User: The target is a DUF2591 domain-containing protein from Pseudomonadota: MAYQLHIERDPSISLDEWRAAILGQASLKEDEHPVTSVNPVTGERISIPGRPGDVAVLVDGEWIKAFSWNQGRASFNAPRNLSAVDPTMAAAMQLAVALSAVIRGDEGEVYPLAG

The starting binder is a nanobody: QVQLVETGGGLVQPGGSLRLSCTASGFTFDDYYMRWVRQAPGKGLEWLSGIFPNSGYATYADSVKGRFTISRDNAKNTLYLQMNSLQPDDTAVYFCAAIEVGGSFFGSGPGAMKYWGQGTQVTVSS

Co-folded model of the target and the binder:
Amino acid sequence: MAYQLHIERDPSISLDEWRAAILGQASLKEDEHPVTSVNPVTGERISIPGRPGDVAVLVDGEWIKAFSWNQGRASFNAPRNLSAVDPTMAAAMQLAVALSAVIRGDEGEVYPLAG
Amino acid sequence: QVQLVETGGGLVQPGGSLRLSCTASGFTFDDYYMRWVRQAPGKGLEWLSGIFPNSGYATYADSVKGRFTISRDNAKNTLYLQMNSLQPDDTAVYFCAAIEVGGSFFGSGPGAMKYWGQGTQVTVSS
Repeated sequence: MAYQLHIERDPSISLDEWRAAILGQASLKEDEHPVTSVNPVTGERISIPGRPGDVAVLVDGEWIKAFSWNQGRASFNAPRNLSAVDPTMAAAMQLAVALSAVIRGDEGEVYPLAG
Repeated sequence: QVQLVETGGGLVQPGGSLRLSCTASGFTFDDYYMRWVRQAPGKGLEWLSGIFPNSGYATYADSVKGRFTISRDNAKNTLYLQMNSLQPDDTAVYFCAAIEVGGSFFGSGPGAMKYWGQGTQVTVSS
């Protein structure tokens, strides 16, 4: 797994709240379609089912699945550029503001919501 | 092959400073979130600091904030930790570690590549 960041809050983020925040962002949409991947070690094709609260980000005219929601928080792979220049990071910052949440990494550190 | 080699540890008096280095080879350094982790005698692993490849954004554990500074030189494939105001409680083996960032929603395969160095001893004693 790549290093992950999480949009989280106390109290936790309900699925309804997550969906409402997504609807407020034109660059985001819910995307529950399955994703097909190939295990690079075995060559096996794996279909990973979509789940409620999976979200795609619009990047250069293409929808790229980027966020998942599970057990009261959202998660995404940390981009190489942790600034608003990266579309996924920009979306995460906007979602965190809208939800009054923080962005926290796998090590527990907190990231700024602007910059 | 992949290597992370820590150097710069040693014995230092309380209040002293040390600078650790971690030289990486065998992977694309610019694709990795780099971090320092320590293990004090008889204790578990404690994350200290991490730094992202672009922008150089860095974070710190509360226990070292203001005393330690992480940095990286991507041209030299080297990670650094400047440690100031060292105290006996900072005595530990210090590890450099790397984890891949970016990629698709489900990553680029089964699990991200994680690499660890063998560690360097830092001892803070009178």

Where does it sit?

Advisor: All structures and outcomes here are computational estimates, and none has been measured. Numbering is sequential along each chain, with no antibody scheme. The nanobody's CDR1 and CDR2 meet target Tyr3, Arg80 and the region from Glu107 to Pro112. CDR3 hydrogen-bonds to target Asn77 and Ala78 and reaches across to Val35, Ile48 and Lys65.

User: Taking the best nanobody so far as the parent each time, what does Tyr33Lys do?

Advisor: Tyr33 in CDR1 rests against target Tyr3. The mutant is a poorer predicted binder. It has no reliable pose, so loss of aromatic packing is only a possible explanation.

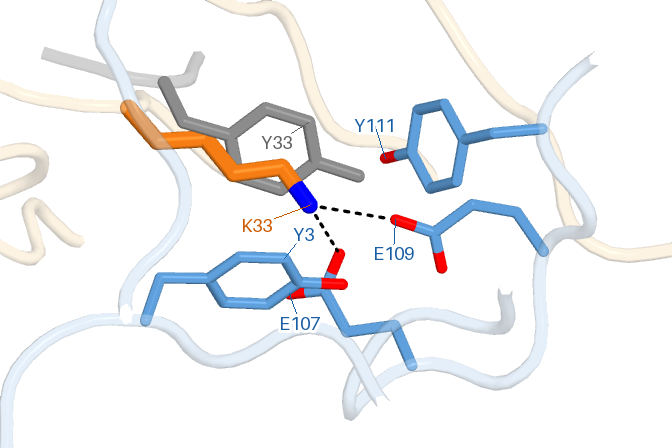
Tyr33Lys, with the old side chain gray, the new one orange, and target Tyr3, Glu107, Glu109 and Tyr111 blue. In every panel, a dashed line is a polar contact in that particular model; the text counts only contacts that most of the models share.

User: And Val101Tyr/Gly111Asp in CDR3?

Advisor: Val101 lies against target Ala78 and Arg80, while Gly111 grazes target Met1. Predicted affinity is much lower, and the placement is uncertain. Tyrosine may be too bulky, or aspartate may restrict the loop.

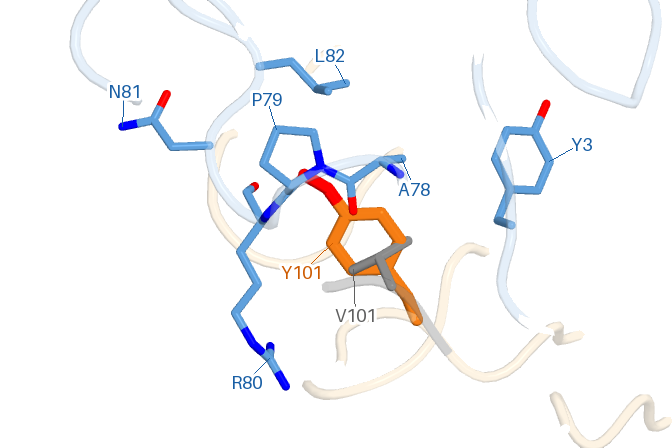
Val101Tyr near target Tyr3, Ala78 and Arg80.

User: What about Gly102Tyr/Pro110Asn?

Advisor: Gly102 shares a backbone hydrogen bond with target Ala78, and Pro110 brushes target Asn39. The calculation strongly disfavors the pair and yields no dependable pose. Glycine and proline both shape loops, so either mutation could distort CDR3.

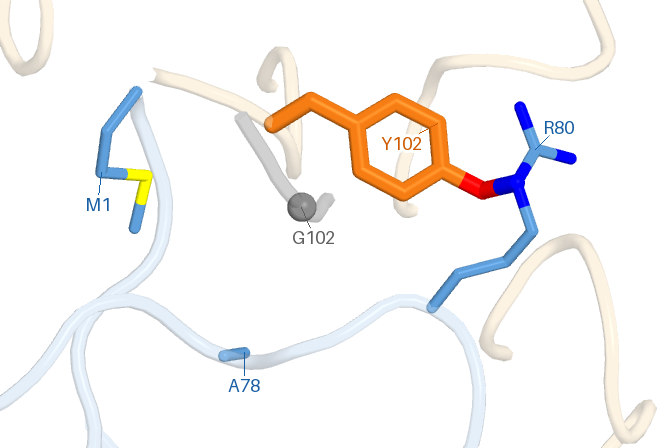
Gly102Tyr near target Met1, Ala78 and Arg80.

User: How does Tyr33Phe/Phe106Tyr fare?

Advisor: Tyr33 contacts target Tyr3, and Phe106 in CDR3 contacts target Val35, Ile48 and Lys65. The modelled interface deteriorates. One ring loses a hydroxyl and the other gains one, but without a trustworthy pose or separate mutants, the cause stays open.

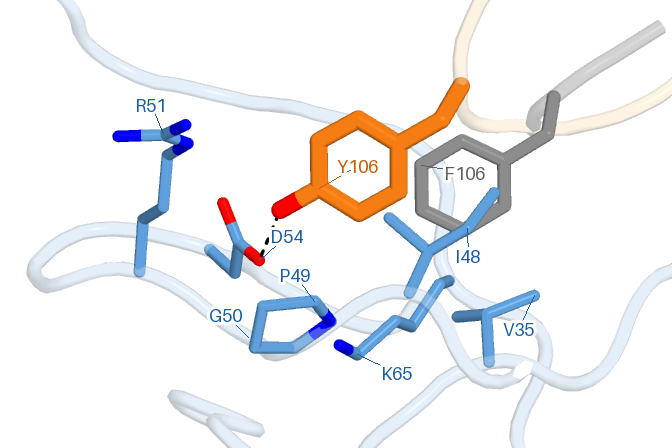
Phe106Tyr near target Val35, Ile48, Asp54 and Lys65.

User: What happens with Phe105Trp?

Advisor: This CDR3 ring lies along the target strand from Lys65 to Ser68. Predicted affinity is essentially unchanged, so the parent stays. Tryptophan keeps those contacts and reaches target Val35 and Asp54, apparently to little benefit.

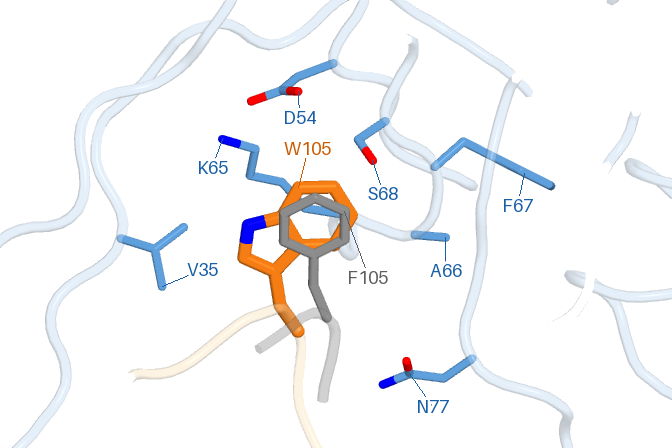
Phe105Trp near target Val35, Asp54 and Lys65 to Ser68.

User: And Asn54Trp in CDR2?

Advisor: Asn54 sits against target Arg80 and Asn81. The calculation rates the mutant about level, and it is not kept. The larger side chain meets the same two residues and finds no new partner.

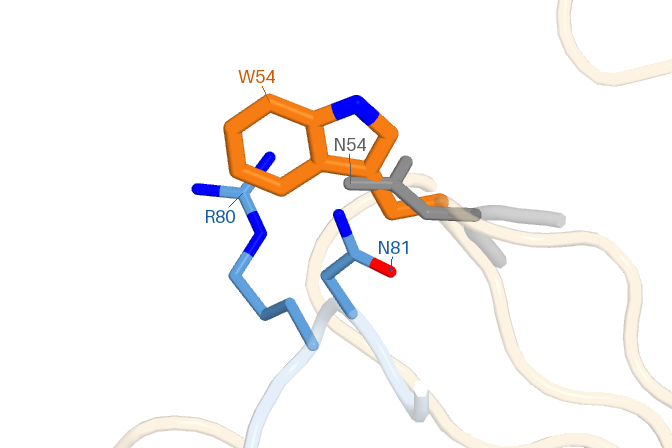
Asn54Trp beside target Arg80 and Asn81.

User: What about Phe105Leu?

Advisor: The parent's phenylalanine covers target Lys65 to Ser68. The mutant is a comparable predicted binder, and Phe105 stays. Leucine touches target Ala66, Phe67 and Ser68 and makes a backbone hydrogen bond with Lys65, suggesting that several hydrophobic shapes suit this strand.

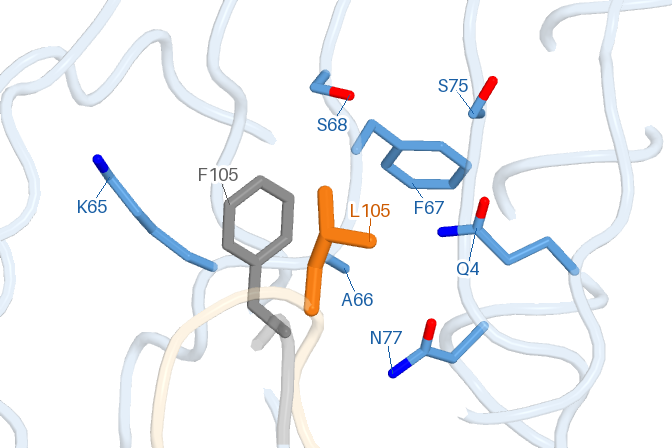
Phe105Leu along target Lys65 to Ser68.

User: What does Pro110Phe do?

Advisor: Pro110 only skims target Asn39. The modelled interface is about as good as before, so proline remains. The ring meets target Val38, Asn39, Glu44 and Ile46, and the contacts do not explain why this brings no gain.

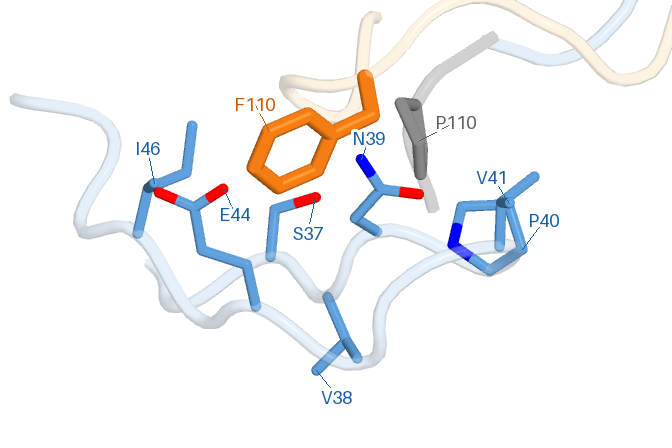
Pro110Phe near target Val38, Asn39, Glu44 and Ile46.

User: And Phe52Ser/Phe106Arg?

Advisor: Phe52 in CDR2 nestles among target Tyr3, Ala78, Leu82 and Tyr111, while Phe106 meets target Val35, Ile48 and Lys65. Predicted affinity is lower, with no reliable pose. Serine might leave a hydrophobic hollow unfilled, though this mutant cannot separate the two mutations.

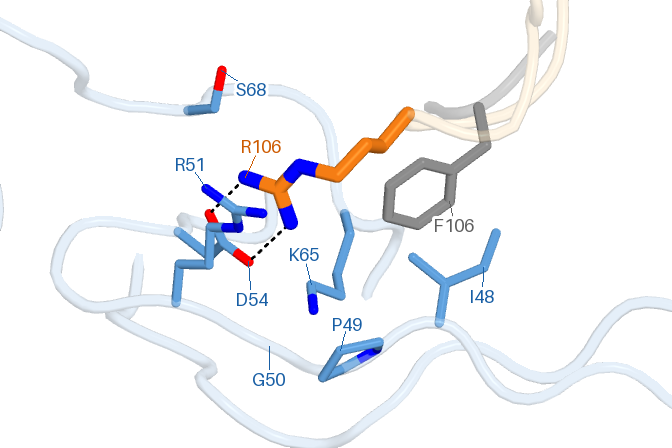
Phe106Arg near target Ile48, Arg51, Asp54 and Lys65.

User: How about Gly107Asn?

Advisor: Gly107 in CDR3 has no consistent contact with the target. The calculation shows no real preference, and the parent stands. Asparagine finds no lasting partner either, which probably explains the tie.

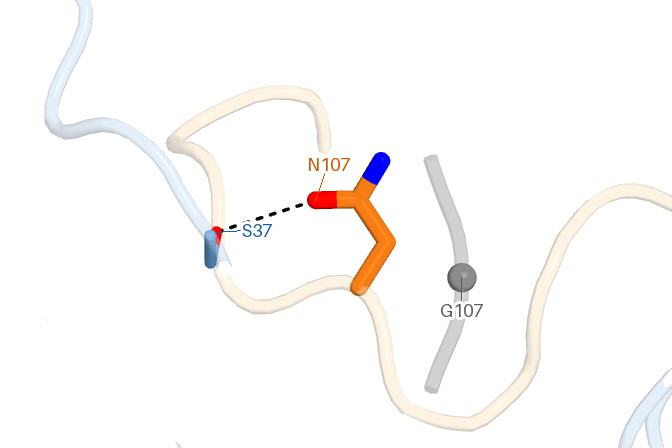
Gly107Asn near target Ser37, with the old binder overlaid on the new pose.

User: What does Phe52Trp do?

Advisor: Phe52 occupies the space between target Tyr3, Ala78, Leu82 and Tyr111. This mutant is a far poorer predicted binder and cannot be placed with confidence. The space may be too tight for tryptophan's double ring.

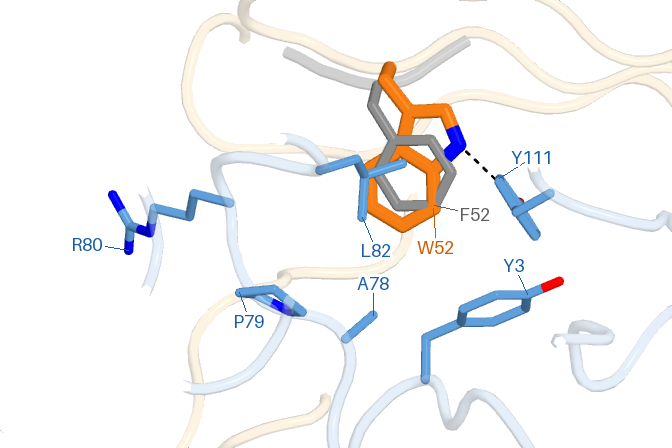
Phe52Trp among target Tyr3, Ala78, Leu82 and Tyr111.

User: And Ser55Asn/Phe106Arg?

Advisor: Ser55 in CDR2 lightly touches target Asn81 and Leu82, and Phe106 leans on target Val35, Ile48 and Lys65. The modelled interface improves, and this mutant becomes the parent.

Asn55 rests on target Leu82 and hydrogen-bonds to its backbone. Arg106 forms a salt bridge with target Asp54 and a hydrogen bond to the backbone of target Pro49, although it lies against the target's similarly charged Arg51. Elsewhere, binder Asn54 gains a hydrogen bond to target Arg80, and binder Val101 and Phe105 reach target Pro79 and Asp54, respectively.

The new polar bonds plausibly outweigh the repulsion, but neither mutation can take sole credit. Since arginine is accommodated here, serine looks the likelier problem in Phe52Ser/Phe106Arg.

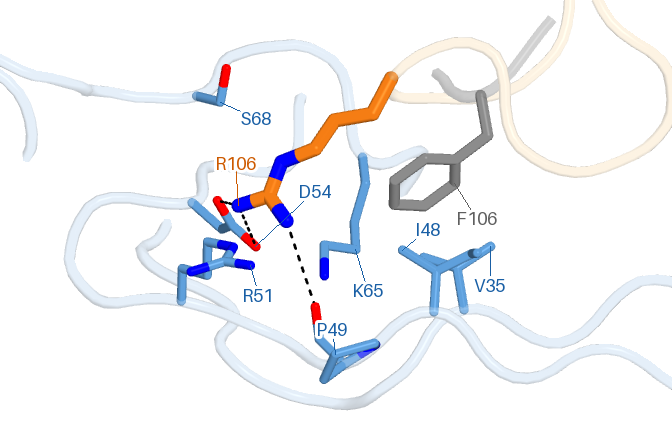
Phe106Arg near target Pro49, Arg51 and Asp54.

User: What does Gly107Tyr do on that parent?

Advisor: Gly107 still has no stable partner. Predicted affinity is higher, and the mutation is carried forward. Tyrosine lies against target Ser37, Asn39, Pro40 and Ile46. Binder Ser104 also gains a hydrogen bond to target Ser37, and Arg106 meets target Ile48. The ring seems to span a gap that asparagine, on the earlier parent, leaves open.

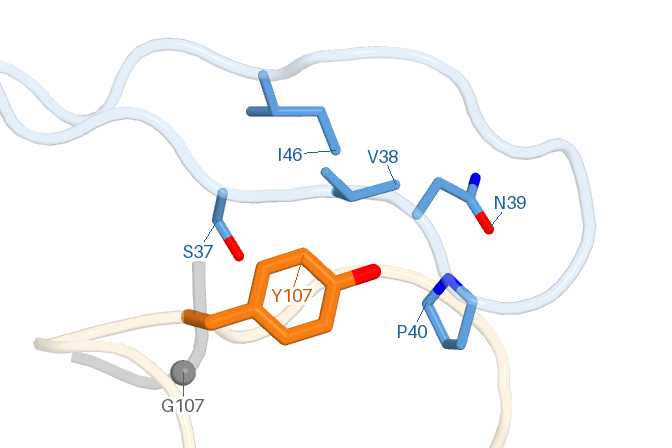
Gly107Tyr near target Ser37, Asn39, Pro40 and Ile46.

User: And Asn54Leu?

Advisor: Asn54 touches target Arg80 and Asn81, hydrogen-bonding to Arg80 through both backbone and side chain. The calculation favors the mutant, which becomes the parent. Leucine keeps the packing and backbone bond but gives up the side-chain bond, and binder Tyr107 loses contact with target Ile46.

These contacts do not explain the gain. Leucine may fit the nonpolar stem of Arg80 well, but hydrophobicity alone seems insufficient, since tryptophan is neutral on the starting design.

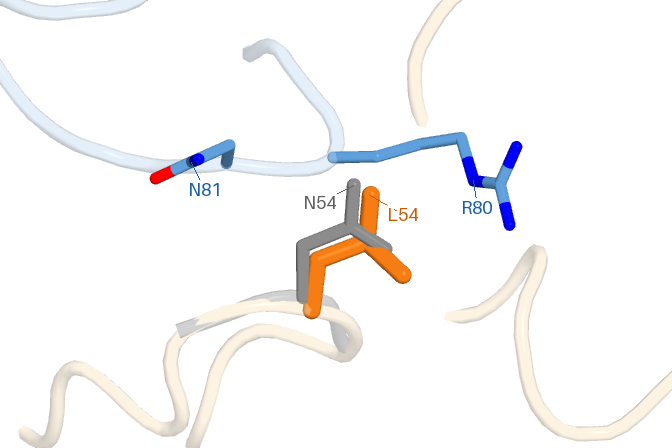
Asn54Leu beside target Arg80 and Asn81.

User: How does Tyr33Arg/Arg106Pro compare?

Advisor: Tyr33 rests on target Tyr3. Arg106 bonds to target Asp54 and Pro49 and touches Ile48, Arg51 and Ser68. The modelled interface deteriorates sharply, so the parent stays.

Arg33 still meets target Tyr3, adding salt bridges to Glu107 and Glu109 and a hydrogen bond to Tyr111. Pro106, however, merely grazes target Asn77, and binder Asn55 loses its hold on target Leu82. Losing the Arg106 interactions is probably costly, but either mutation could contribute.

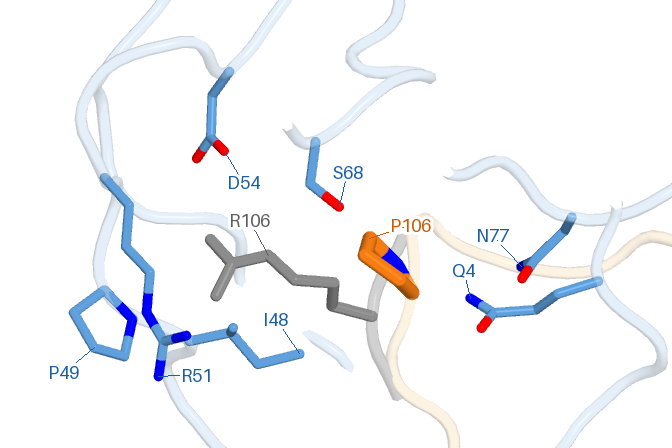
Arg106Pro near target Pro49, Arg51, Asp54 and Asn77.

User: What about Tyr33Lys alone on this parent?

Advisor: Again the tyrosine's partner is target Tyr3. Predicted affinity is much lower, and the mutation is dropped. Lysine still touches Tyr3 and forms salt bridges with target Glu107 and Glu109, while binder Trp47 gains a hydrogen bond to Glu107. Yet binder Asn55, Ile99 and Val101 lose packing against target Asn81, Ala2 and Ala78, respectively. The ring may help seat the surrounding loops in a way that charge pairing cannot replace.

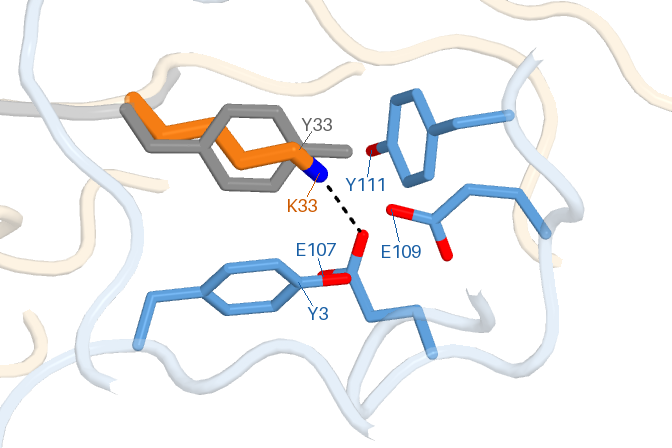
Tyr33Lys near target Tyr3, Glu107, Glu109 and Tyr111.

User: Which design is best overall?

Advisor: The Asn54Leu/Ser55Asn/Phe106Arg/Gly107Tyr mutant is a far better predicted binder than the start, with an interface modelled at moderate confidence: QVQLVETGGGLVQPGGSLRLSCTASGFTFDDYYMRWVRQAPGKGLEWLSGIFPLNGYATYADSVKGRFTISRDNAKNTLYLQMNSLQPDDTAVYFCAAIEVGGSFRYSGPGAMKYWGQGTQVTVSS

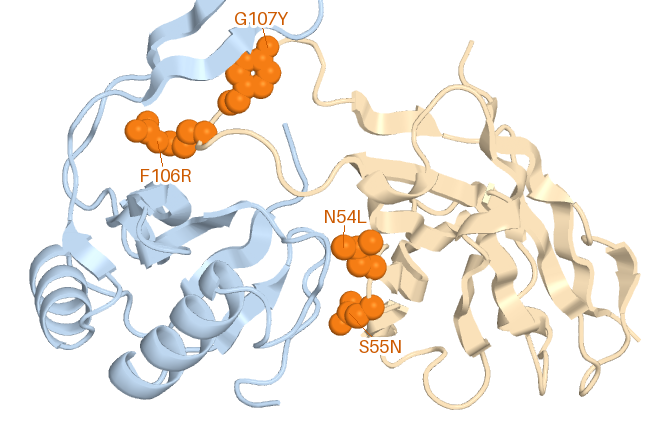
The final complex, with the target pale blue, the binder pale orange and side chains that differ from the start as orange spheres.

User: So what does this target want from a binder?

Advisor: The predictions favor an aromatic core, with binder Tyr33 against target Tyr3 and binder Phe52 against target Ala78, Leu82 and Tyr111. Binder Asp31 and Arg35 add salt bridges to target Arg80 and Glu107, though neither is varied here. In CDR2, leucine is favored at 54, and Asn55 reaches the target's backbone. In CDR3, position 105 accepts several hydrophobic side chains, Tyr107 covers target Pro40, and Arg106, favored together with Asn55, pairs with target Asp54.

The calculation disfavors lysine at binder position 33 and tryptophan at 52. Less certainly, because they occur only in pairs, it argues against arginine at 33, serine at 52, tyrosine at 101 or 102, and proline at 106. Extra contacts, even salt bridges, do not by themselves ensure higher predicted affinity.